The target is a STAS/SEC14 domain-containing protein from Actinomycetota, and the binder is a nanobody, a single antibody domain that makes contact mostly through its CDR loops. Structures and outcomes alike are computed with a model, not measured, so whether any of these designs really binds is unknown. Residues are numbered sequentially along each chain.

Target sequence: MAVEVETVGPAQLEWDTGQRRGVLRFVEHGRGGRVEAERLVRRLQGWVGDSAVPYDFLVDCSEIVDVDASWRAIWGEHFRADRDHATLAWFNANPRIQLIVLMFIKGTGVTGQAFATEDEARDWLSGQRVPS

Starting binder sequence: QVQLQESGGGLVQAGDSLRLSCAASGRSISNDIVGWFRQAPGKEREFVAASGWETVYADSVKGRFTISRNNAKNTVYLQMNSLKPEDTAVYYCVAVRVPSGGSGLYDPDNGYWGQGTQVTVSS

Backbone model:
């Protein structure tokens, strides 16, 4: 179905409207900063809307070299506000990124987990949803 | 379930070396990702070093600091050489299990951190 895409610098955010799933990845080795985070969060907020409808968010860390304090603060503010509706999964994280993910989860209170592989992350997200 | 205890901090002069230790108890950390963070007064806690399947350092400490571990002693170390006043901070050890097979590392009720050890570097 419809998949929306926004790319800012090395960072790309996809949104699957039917699944209500965001996918963040870096399309090249790079660092995440304020400009990328501000634009991507604004776009995600538009796709998610104002409702309390659950959504999930998948992060592919394979090309992320680092993310700075502004990036972490901007995404942190967003997911802290959405912590009751968002579920996050990370995969392919190097040891630095995995420790940063732990700090993020504890700081925001969002439901989330880190995994070794994409398949594990996607399977976990599917298990968090209530079957209709 | 894991308990981490940092030690080895103190007051030193610029250019000195210090070795921090982080003793783990309650379970083995041999398969954990381990690391160090630090927090200076009025600043956010910042990443220093991590060790898992590879080792990563913050740019500010690369070449001066070395993370290591002794699995037989269930202990993580941070060797800090050529210390600078800018390295003054409370240093925190962290250890997290990253299981495969769809299990996560999230545990909001267990401390992944030690209590910290103060390092003060005077000029």
């Amino acid at each position: 179905m419809a998949v929306e895409v926004e790319t800012v610098g090395p960072a790309q955010l996809e949104w699957d409207t039917g699944q209500r799933r965001g996918v963040l990845r870096f399309v090249e080795h790079g660092r995440g900063g304020r400009v990328e985070a501000e634009r991507l969060v604004r776009r995600l907020q538009g796709w998610v809307g104002d409702s309390a409808v659950p959504y999930d968010f998948l992060v592919d860390c394979s090309e992320i070299v680092d993310v700075d304090a502004s990036w972490r603060a901007i995404w942190g503010e967003h997911f802290r506000a959405d912590r009751d509706h968002a579920t996050l999964a990370w995969f392919n994280a190097n040891p630095r990124i995995q420790l940063i993910v732990l700090m993020f989860i504890k700081g925001t209170g969002v439901t989330g987990q880190a995994f070794a592989t994409e398949d594990e992350a996607r399977d976990w997200l599917s298990g968090q949803r209530v079957p209709s | 379930q894991v308990q981490l205890q940092e030690s080895g901090g103190g007051l030193v002069q610029a250019g000195d070396s210090l070795r921090l230790s982080c003793a783990a108890s309650g379970r083995s950390i041999s398969n954990d990702i381990v690391g160090w963070f630090r927090q200076a007064p009025g600043k956010e806690r910042e990443f220093v070093a991590a060790s898992g399947w590879e080792t990563v350092y913050a740019d500010s400490v690369k070449g001066r600091f070395t993370i290591s571990r002794n699995n037989a002693k269930n202990t993580v170390y941070l060797q800090m050489n050529s210390l600078k006043p800018e390295d003054t901070a409370v240093y925190y050890c962290v250890a997290v299990r990253v299981p495969s097979g769809g299990s996560g590392l999230y545990d909001p009720d267990n401390g992944y951190w030690g209590q910290g050890t103060q390092v003060t570097v005077s000029s």

In its modelled pose, the starting binder lays CDR2 along the target's 93–98 stretch: W53 covers A93, N94, P95 and Q98, A50 and E54 meet P95, and V56 rests on R96. From CDR1, I33 sits against the target's P95, Q98 and L99. CDR3 reaches the target's helix with V94 on L99, V96 on L99 and L102, Y106 on I105, and Y112 on L102. L105 lies on the target's A114, and the backbones of L105 and Y106 both hydrogen-bond to Q113. The backbone of G101 does the same with E120. Framework residues F37, F47 and W113 add contacts with the target's L99, M103 and R96.

Q: Tell me whether V96A plus P99R, both in CDR3, leaves the binder binding the target better or worse than the starting design.

A: Better, by prediction, so both substitutions are carried forward. V96 lies against the target's L99 and L102, while A96 only grazes them. P99 has no steady contact, and R99 comes just within reach of the target's Q113. Y106 also shifts, giving up I105 for V101 and A114. Perhaps the smaller alanine lets the loop settle more easily, but the two substitutions are not separated.

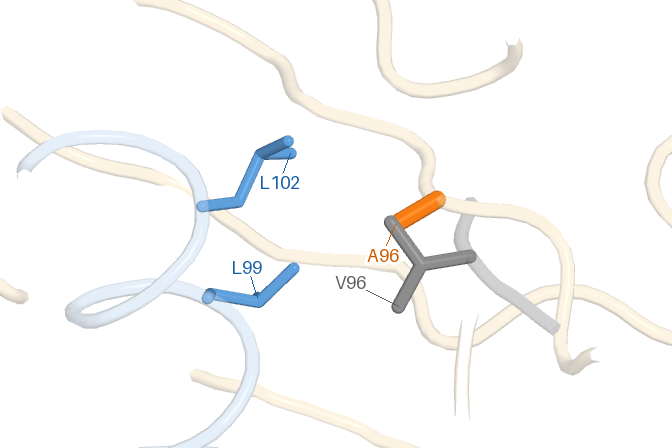
Close-up of V96A, with the old side chain gray, the new one orange and the target's L99 and L102 blue. Only one of the repeated predictions is pictured each time, with dashes for its possible hydrogen bonds; some don't hold up in repeat predictions, and the text doesn't count them.

Q: If you tried A50F, G52H and W53L in CDR2 together with Y106F in CDR3, what outcome for binding would you anticipate?

A: A steep decline, by prediction, and the current lead stays. In that lead, A50 and W53 both cover the target's P95, G52 grazes it, and Y106 touches Q98, V101, L102 and A114. The model finds no reliable placement for the variant, so its new contacts are unknown. Crowding from the larger F50 and H52 is one possible reason, though four changes arrive together.

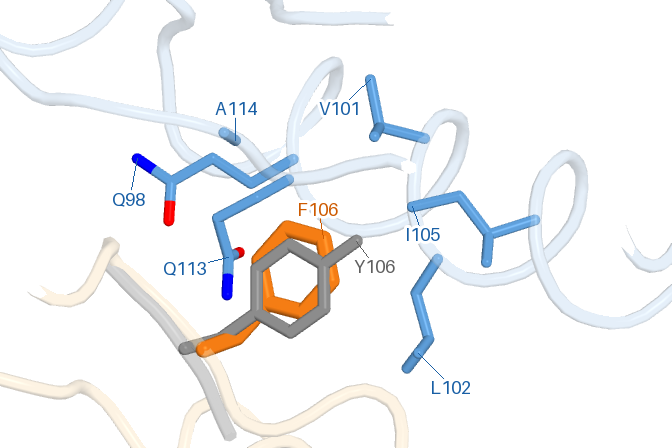
Close-up of Y106F, with the target's Q98, V101, L102, I105, Q113 and A114.

Q: Suppose V56L and Y57P were introduced into the binder's CDR2. What would happen to its binding?

A: It would probably weaken a great deal, the model predicts, so neither is kept. V56 rests on the target's R96 and Y57 brushes the same residue. The variant's pose is uncertain. Proline is rigid and may disturb the loop, but this round cannot tell its effect from that of L56.

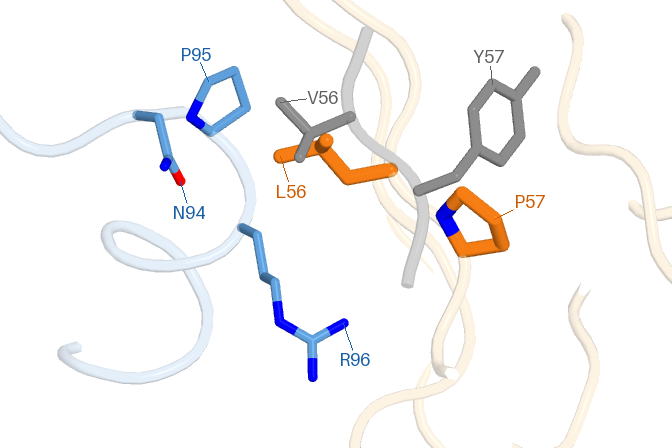
Close-up of V56L and Y57P, with the target's N94, P95 and R96.

Q: Is the binding of the binder to the target lower or higher after W53I in CDR2 and A96V, S103M and G111W in CDR3?

A: Much lower, by prediction, and the current lead is unchanged. There, W53 covers the target's N94, P95 and Q98. The other three touch only lightly: A96 at L99 and L102, S103 at Q113 and F115, G111 at L102 and K106. All three grow, so crowding is plausible, but with no dependable pose the blame cannot be assigned.

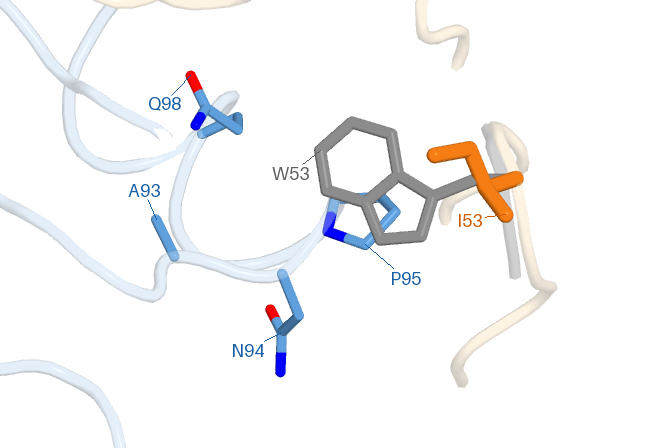
Close-up of W53I laid onto the earlier design's pose, with the target's A93, N94, P95 and Q98.

Q: Tell me whether V94Y and Y106Q, both in CDR3, leave the binder binding the target better or worse than the current lead.

A: Far worse, by prediction, so both are dropped. V94 sits on the target's L99. Y106 covers Q98, V101, L102 and A114, and its backbone hydrogen-bonds to Q113. Glutamine lacks the aromatic ring that covers this largely nonpolar patch, which may contribute, as may the bulk of Y94. The modelled placement is too unsure to show what replaces the old contacts.

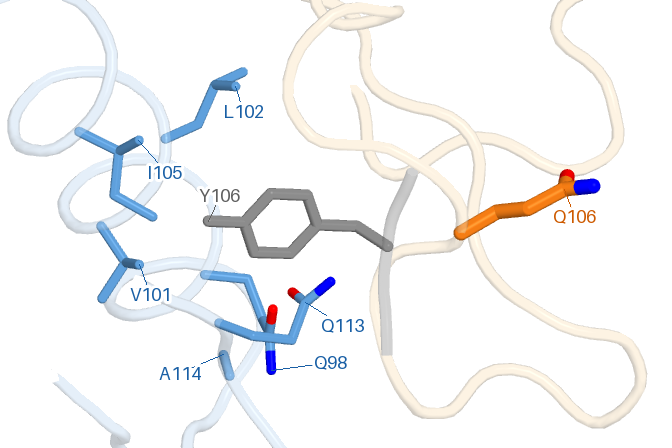
Close-up of Y106Q laid onto the earlier design's pose, with the target's Q98, V101, L102, I105, Q113 and A114.

Q: If you tried Y57G in CDR2 and S103I in CDR3, what outcome for binding would you anticipate?

A: A large predicted decline, and the current lead stands. The contacts don't explain its size: Y57 only brushes the target's R96, and S103 only grazes Q113 and F115. The variant has no trustworthy pose, and the two substitutions are not tested apart.

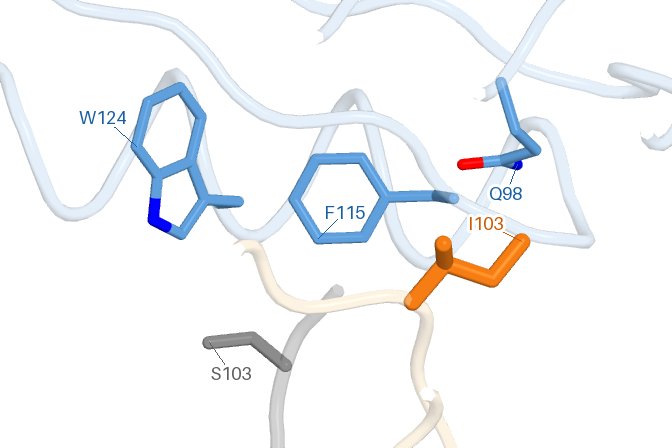
Close-up of S103I laid onto the earlier design's pose, with the target's Q98, F115 and W124.

Q: Suppose I33V in CDR1, W53L in CDR2, and G104R and Y106K in CDR3 were introduced together. What would happen to binding?

A: It would probably weaken, by prediction, and none is kept. I33 touches the target's P95, Q98 and L99, W53 covers N94, P95 and Q98, and G104 lightly meets Q113, A114 and F115. Y106 lies over Q98, V101, L102 and A114. R104 and K106 bring positive charge to a largely nonpolar area, a likely handicap, though the pose is unclear and the effects are mixed.

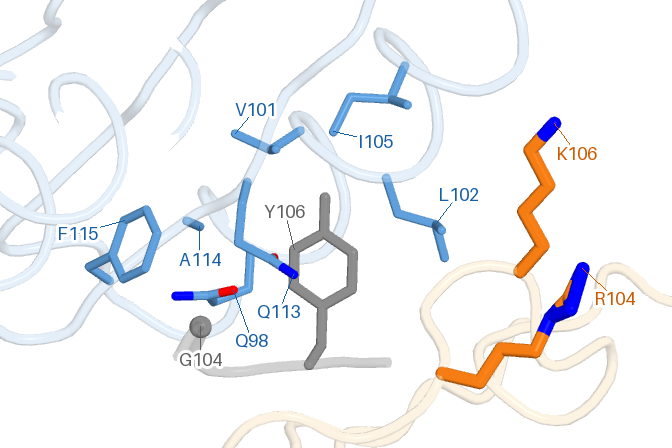
Close-up of Y106K and G104R laid onto the earlier design's pose, with the target's Q98, V101, L102, I105, Q113, A114 and F115.

Q: Is the binding of the binder to the target lower or higher after W53F in CDR2 and L105G in CDR3?

A: Lower, by prediction, so the current lead remains. W53 covers the target's N94, P95 and Q98. L105 lies against Q98, A114, F115 and A116, and pairs backbone to backbone with A114. Glycine has no side chain to cover those residues, which may well matter, but W53F changes too and the variant's placement is unsettled.

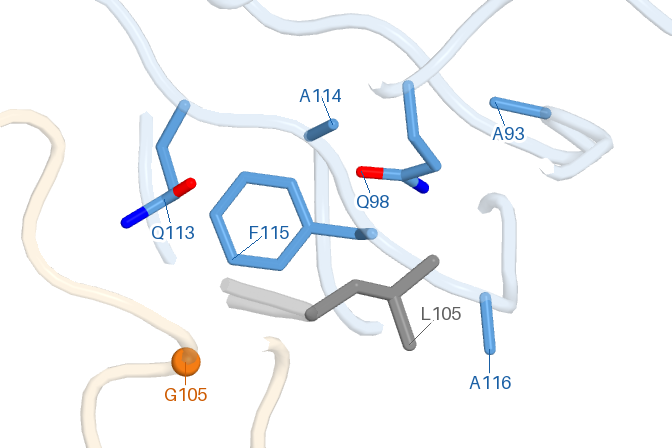
Close-up of L105G laid onto the earlier design's pose, with the target's A93, Q98, Q113, A114, F115 and A116.

Q: Tell me whether G111L, in CDR3, leaves the binder binding the target better or worse than the current lead.

A: Far better, by prediction, and L111 joins the lead. G111 only grazes the target's L102 and K106, whereas L111 rests firmly on L102 and M103. A few contacts elsewhere disappear, including W53 on Q98 and Y106 on V101. As the only change, L111 earns the credit, probably because a nonpolar side chain now covers a nonpolar patch.

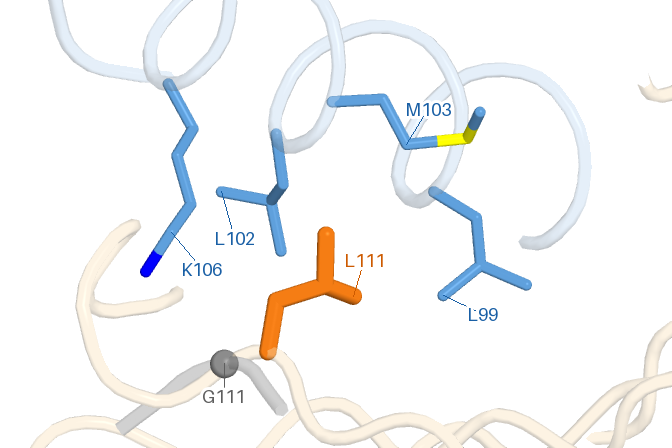
Close-up of G111L, with the target's L99, L102, M103 and K106.

Q: If you tried A96I and R99L, both in CDR3, what outcome for binding would you anticipate?

A: A sharp predicted decline, so A96 and R99 stay. I96 gains fuller contact with the target's L99 and L102, yet L99 of the binder no longer reaches the target's Q113. L105 picks up Q113 but loses its backbone pairing with A114. The bulkier isoleucine may disturb the loop, though R99L could share the cost.

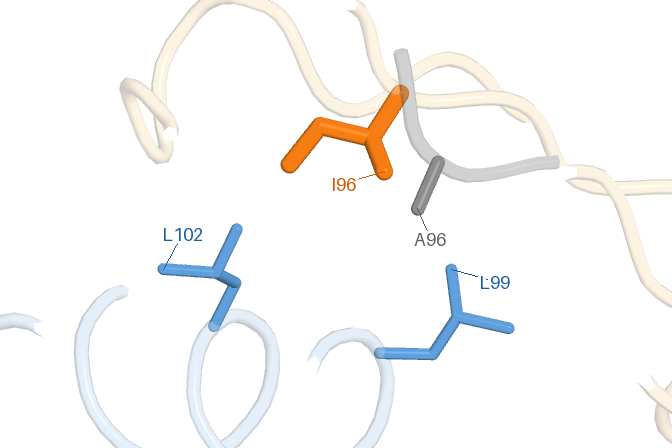
Close-up of A96I, with the target's L99 and L102.

Q: Suppose W53S were introduced into CDR2. What would happen to the binder's binding?

A: Probably little change at all, by prediction, and the current lead keeps W53. The tryptophan covers the target's N94 and P95, while S53 merely touches P95. Since this is the only change, the large aromatic contact appears to contribute little to predicted binding.

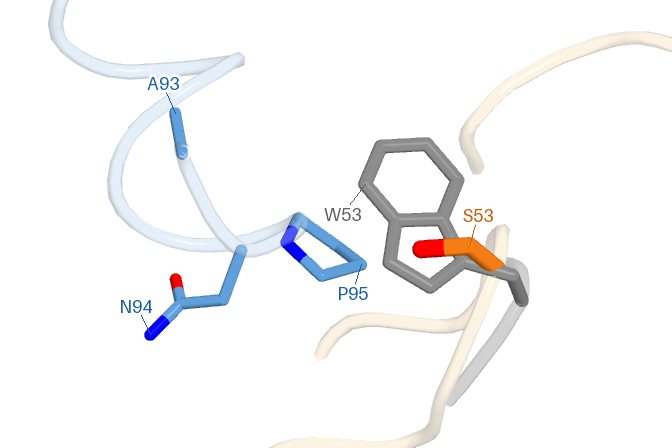
Close-up of W53S, with the target's A93, N94 and P95.

Q: Is the binding of the binder to the target lower or higher after V56Y in CDR2 and A96L, P108K and L111W in CDR3?

A: Much lower, by prediction, and nothing is carried forward. V56 rests on the target's N94 and R96, A96 grazes L99 and L102, P108 meets L102 and I105, and L111 covers L102 and M103. K108 would put a charge beside nonpolar residues, a plausible cost, but four changes and an unreliable pose leave the cause open.

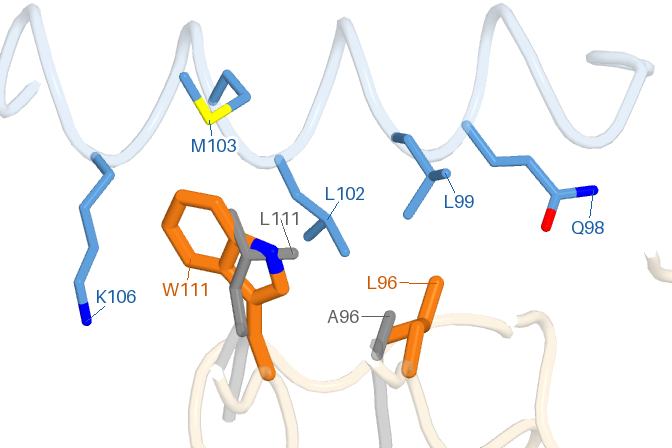
Close-up of L111W and A96L, with the target's Q98, L99, L102, M103 and K106.

Q: Tell me whether N31T in CDR1, W53S in CDR2, and R97L and S100R in CDR3 together leave the binder binding the target better or worse than the current lead.

A: Better, by prediction, and all four enter the lead. S53 again only touches the target's P95. Positions 31, 97 and 100 have no steady contact before or after. Elsewhere, the backbone of Y57 gains a hydrogen bond to R96, and R99 gains one to Q113. W53S alone changes little, so the gain seems to need the other substitutions, but the contacts don't show which.

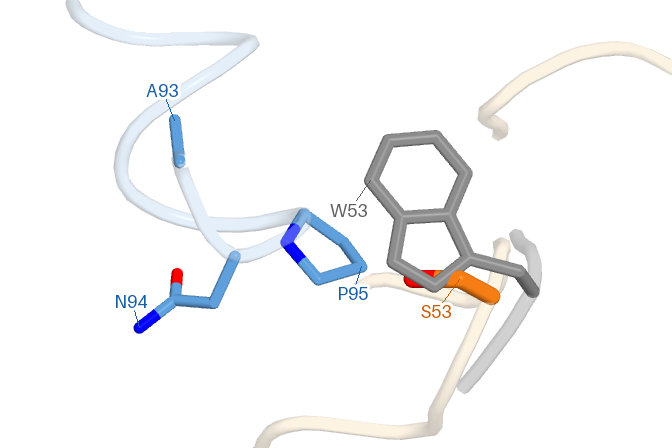
Close-up of W53S, with the target's A93, N94 and P95.

Q: If you tried L111Q in CDR3, what outcome for binding would you anticipate?

A: A severe predicted decline, so L111 stays. Q111 keeps the target's L102 but loses M103. The R99 bond to Q113 goes as well, even as the backbones of S103 and Y106 gain bonds to that same residue. Those gains evidently don't compensate. A polar side chain is probably a poor match for this nonpolar patch.

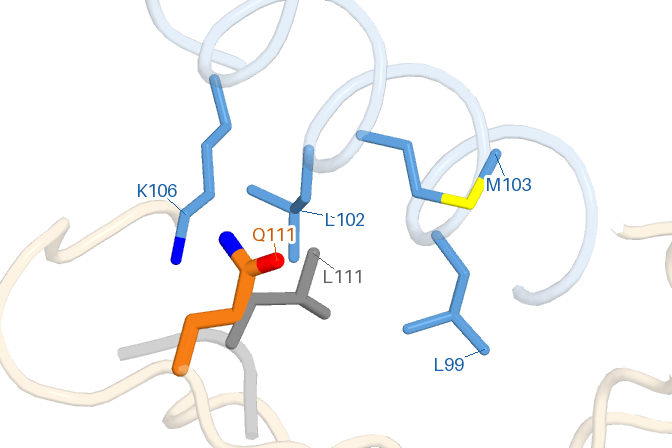
Close-up of L111Q, with the target's L99, L102, M103 and K106.

Q: Suppose I33Y were introduced into CDR1. What would happen to the binder's binding?

A: It would probably weaken greatly, by prediction, and I33 is retained. Y33 still meets the target's P95 and Q98 but loses L99, and the R99 bond to Q113 disappears. Tyrosine is larger and more polar than isoleucine, which likely suits this spot less well.

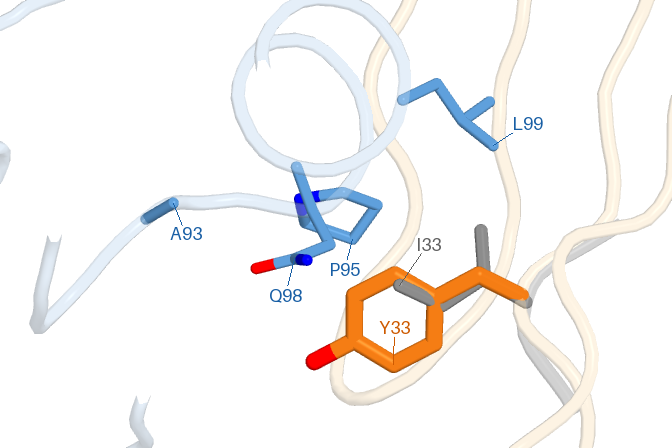
Close-up of I33Y, with the target's A93, P95, Q98 and L99.

Q: Is the binding of the binder to the target lower or higher after V94M in CDR3?

A: Lower, by prediction, so V94 stays. M94 keeps the target's L99 and even adds M103. But two hydrogen bonds vanish, from the Y57 backbone to R96 and from R99 to Q113. The longer side chain may disturb the fit around it, so extra contact here is no gain.

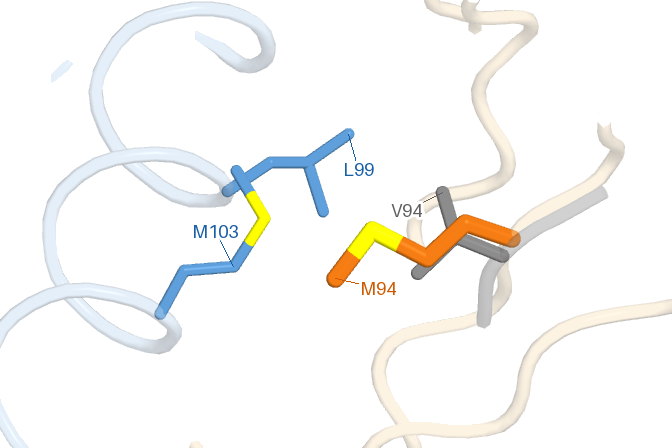
Close-up of V94M, with the target's L99 and M103.

Q: Tell me whether S103E and L111F, both in CDR3, leave the binder binding the target better or worse than the current lead.

A: Worse, by prediction, and both are set aside. F111 covers the target's L102 and M103 and adds K106. E103 only grazes F115, where S103 also grazes Q113 and W124. The R99 bond to Q113 is lost, along with P108's contact with I105. The larger F111 or the charged E103 could be responsible; this round cannot say which.

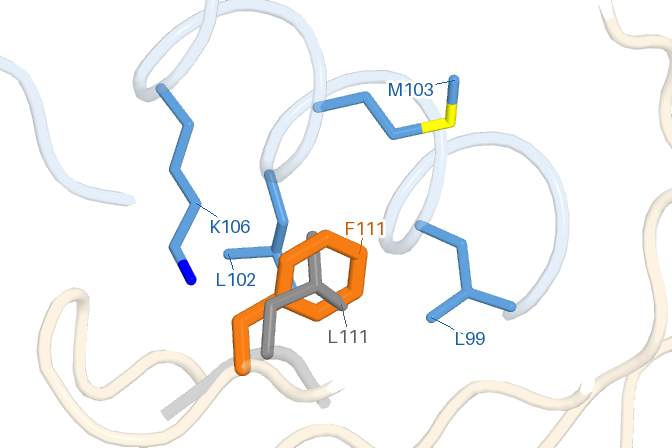
Close-up of L111F, with the target's L99, L102, M103 and K106.

Q: If you tried V56A in CDR2, what outcome for binding would you anticipate?

A: A decline, by prediction, so V56 remains. Valine covers the target's N94, P95 and R96, while A56 only brushes R96. As the sole change, it suggests that valine's extra bulk is useful here.

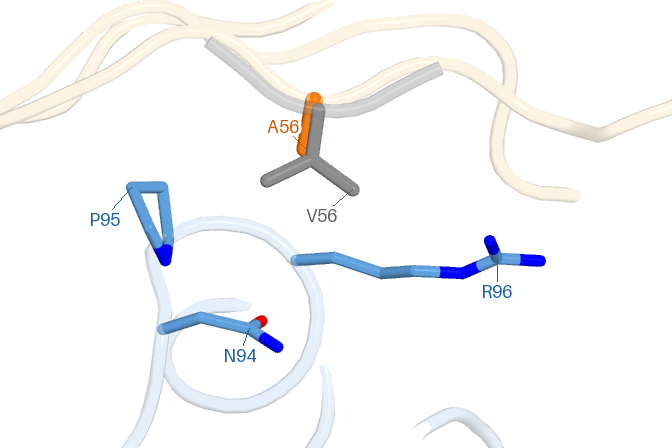
Close-up of V56A, with the target's N94, P95 and R96.

The best design overall is therefore the lead formed by N31T, W53S, R97L and S100R on top of V96A, P99R and G111L. Its predicted binding is far better than the starting design's.

Final binder sequence: QVQLQESGGGLVQAGDSLRLSCAASGRSISTDIVGWFRQAPGKEREFVAASGSETVYADSVKGRFTISRNNAKNTVYLQMNSLKPEDTAVYYCVAALVRRGGSGLYDPDNLYWGQGTQVTVSS

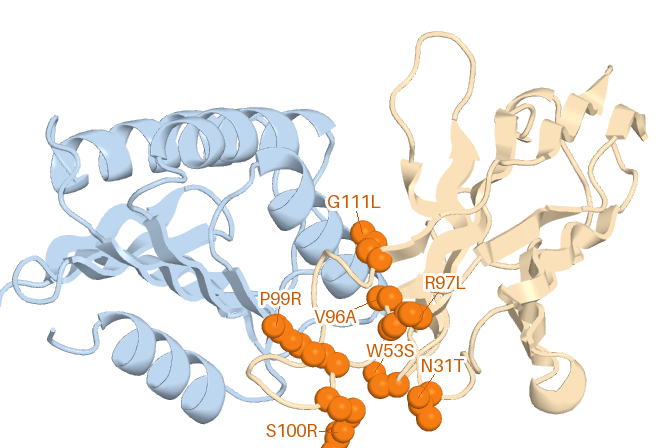
The whole final complex, with the target pale blue, the binder pale orange and the side chains that differ from the start shown as orange spheres.

Q: What does this target want from a binder?

A: The predictions favor nonpolar side chains of the right size along the target's helix. The clearest case is position 111, where leucine over L102 and M103 far outperforms glycine or glutamine; the larger phenylalanine and tryptophan appear only in losing combinations. I33 and V94 are best left alone, since Y33 and M94 each lower predicted binding on their own. V56 is worth keeping over alanine, and its larger replacements also lose, though always with partners.

Other lessons are more tentative. Small A96 is favored, as every return to a bulkier residue there loses, but never alone. Y106, L105 and S103 are also safer unchanged, again on the evidence of combined substitutions. R99 can bond with the target's Q113, and the backbone of Y57 with R96; both bonds are present in the final design. Position 53 is forgiving, since serine does about as well as tryptophan.

What to avoid is polarity at position 111, oversized side chains at 33 and 94, and the assumption that more contact means better binding: M94 gains a contact and still loses ground.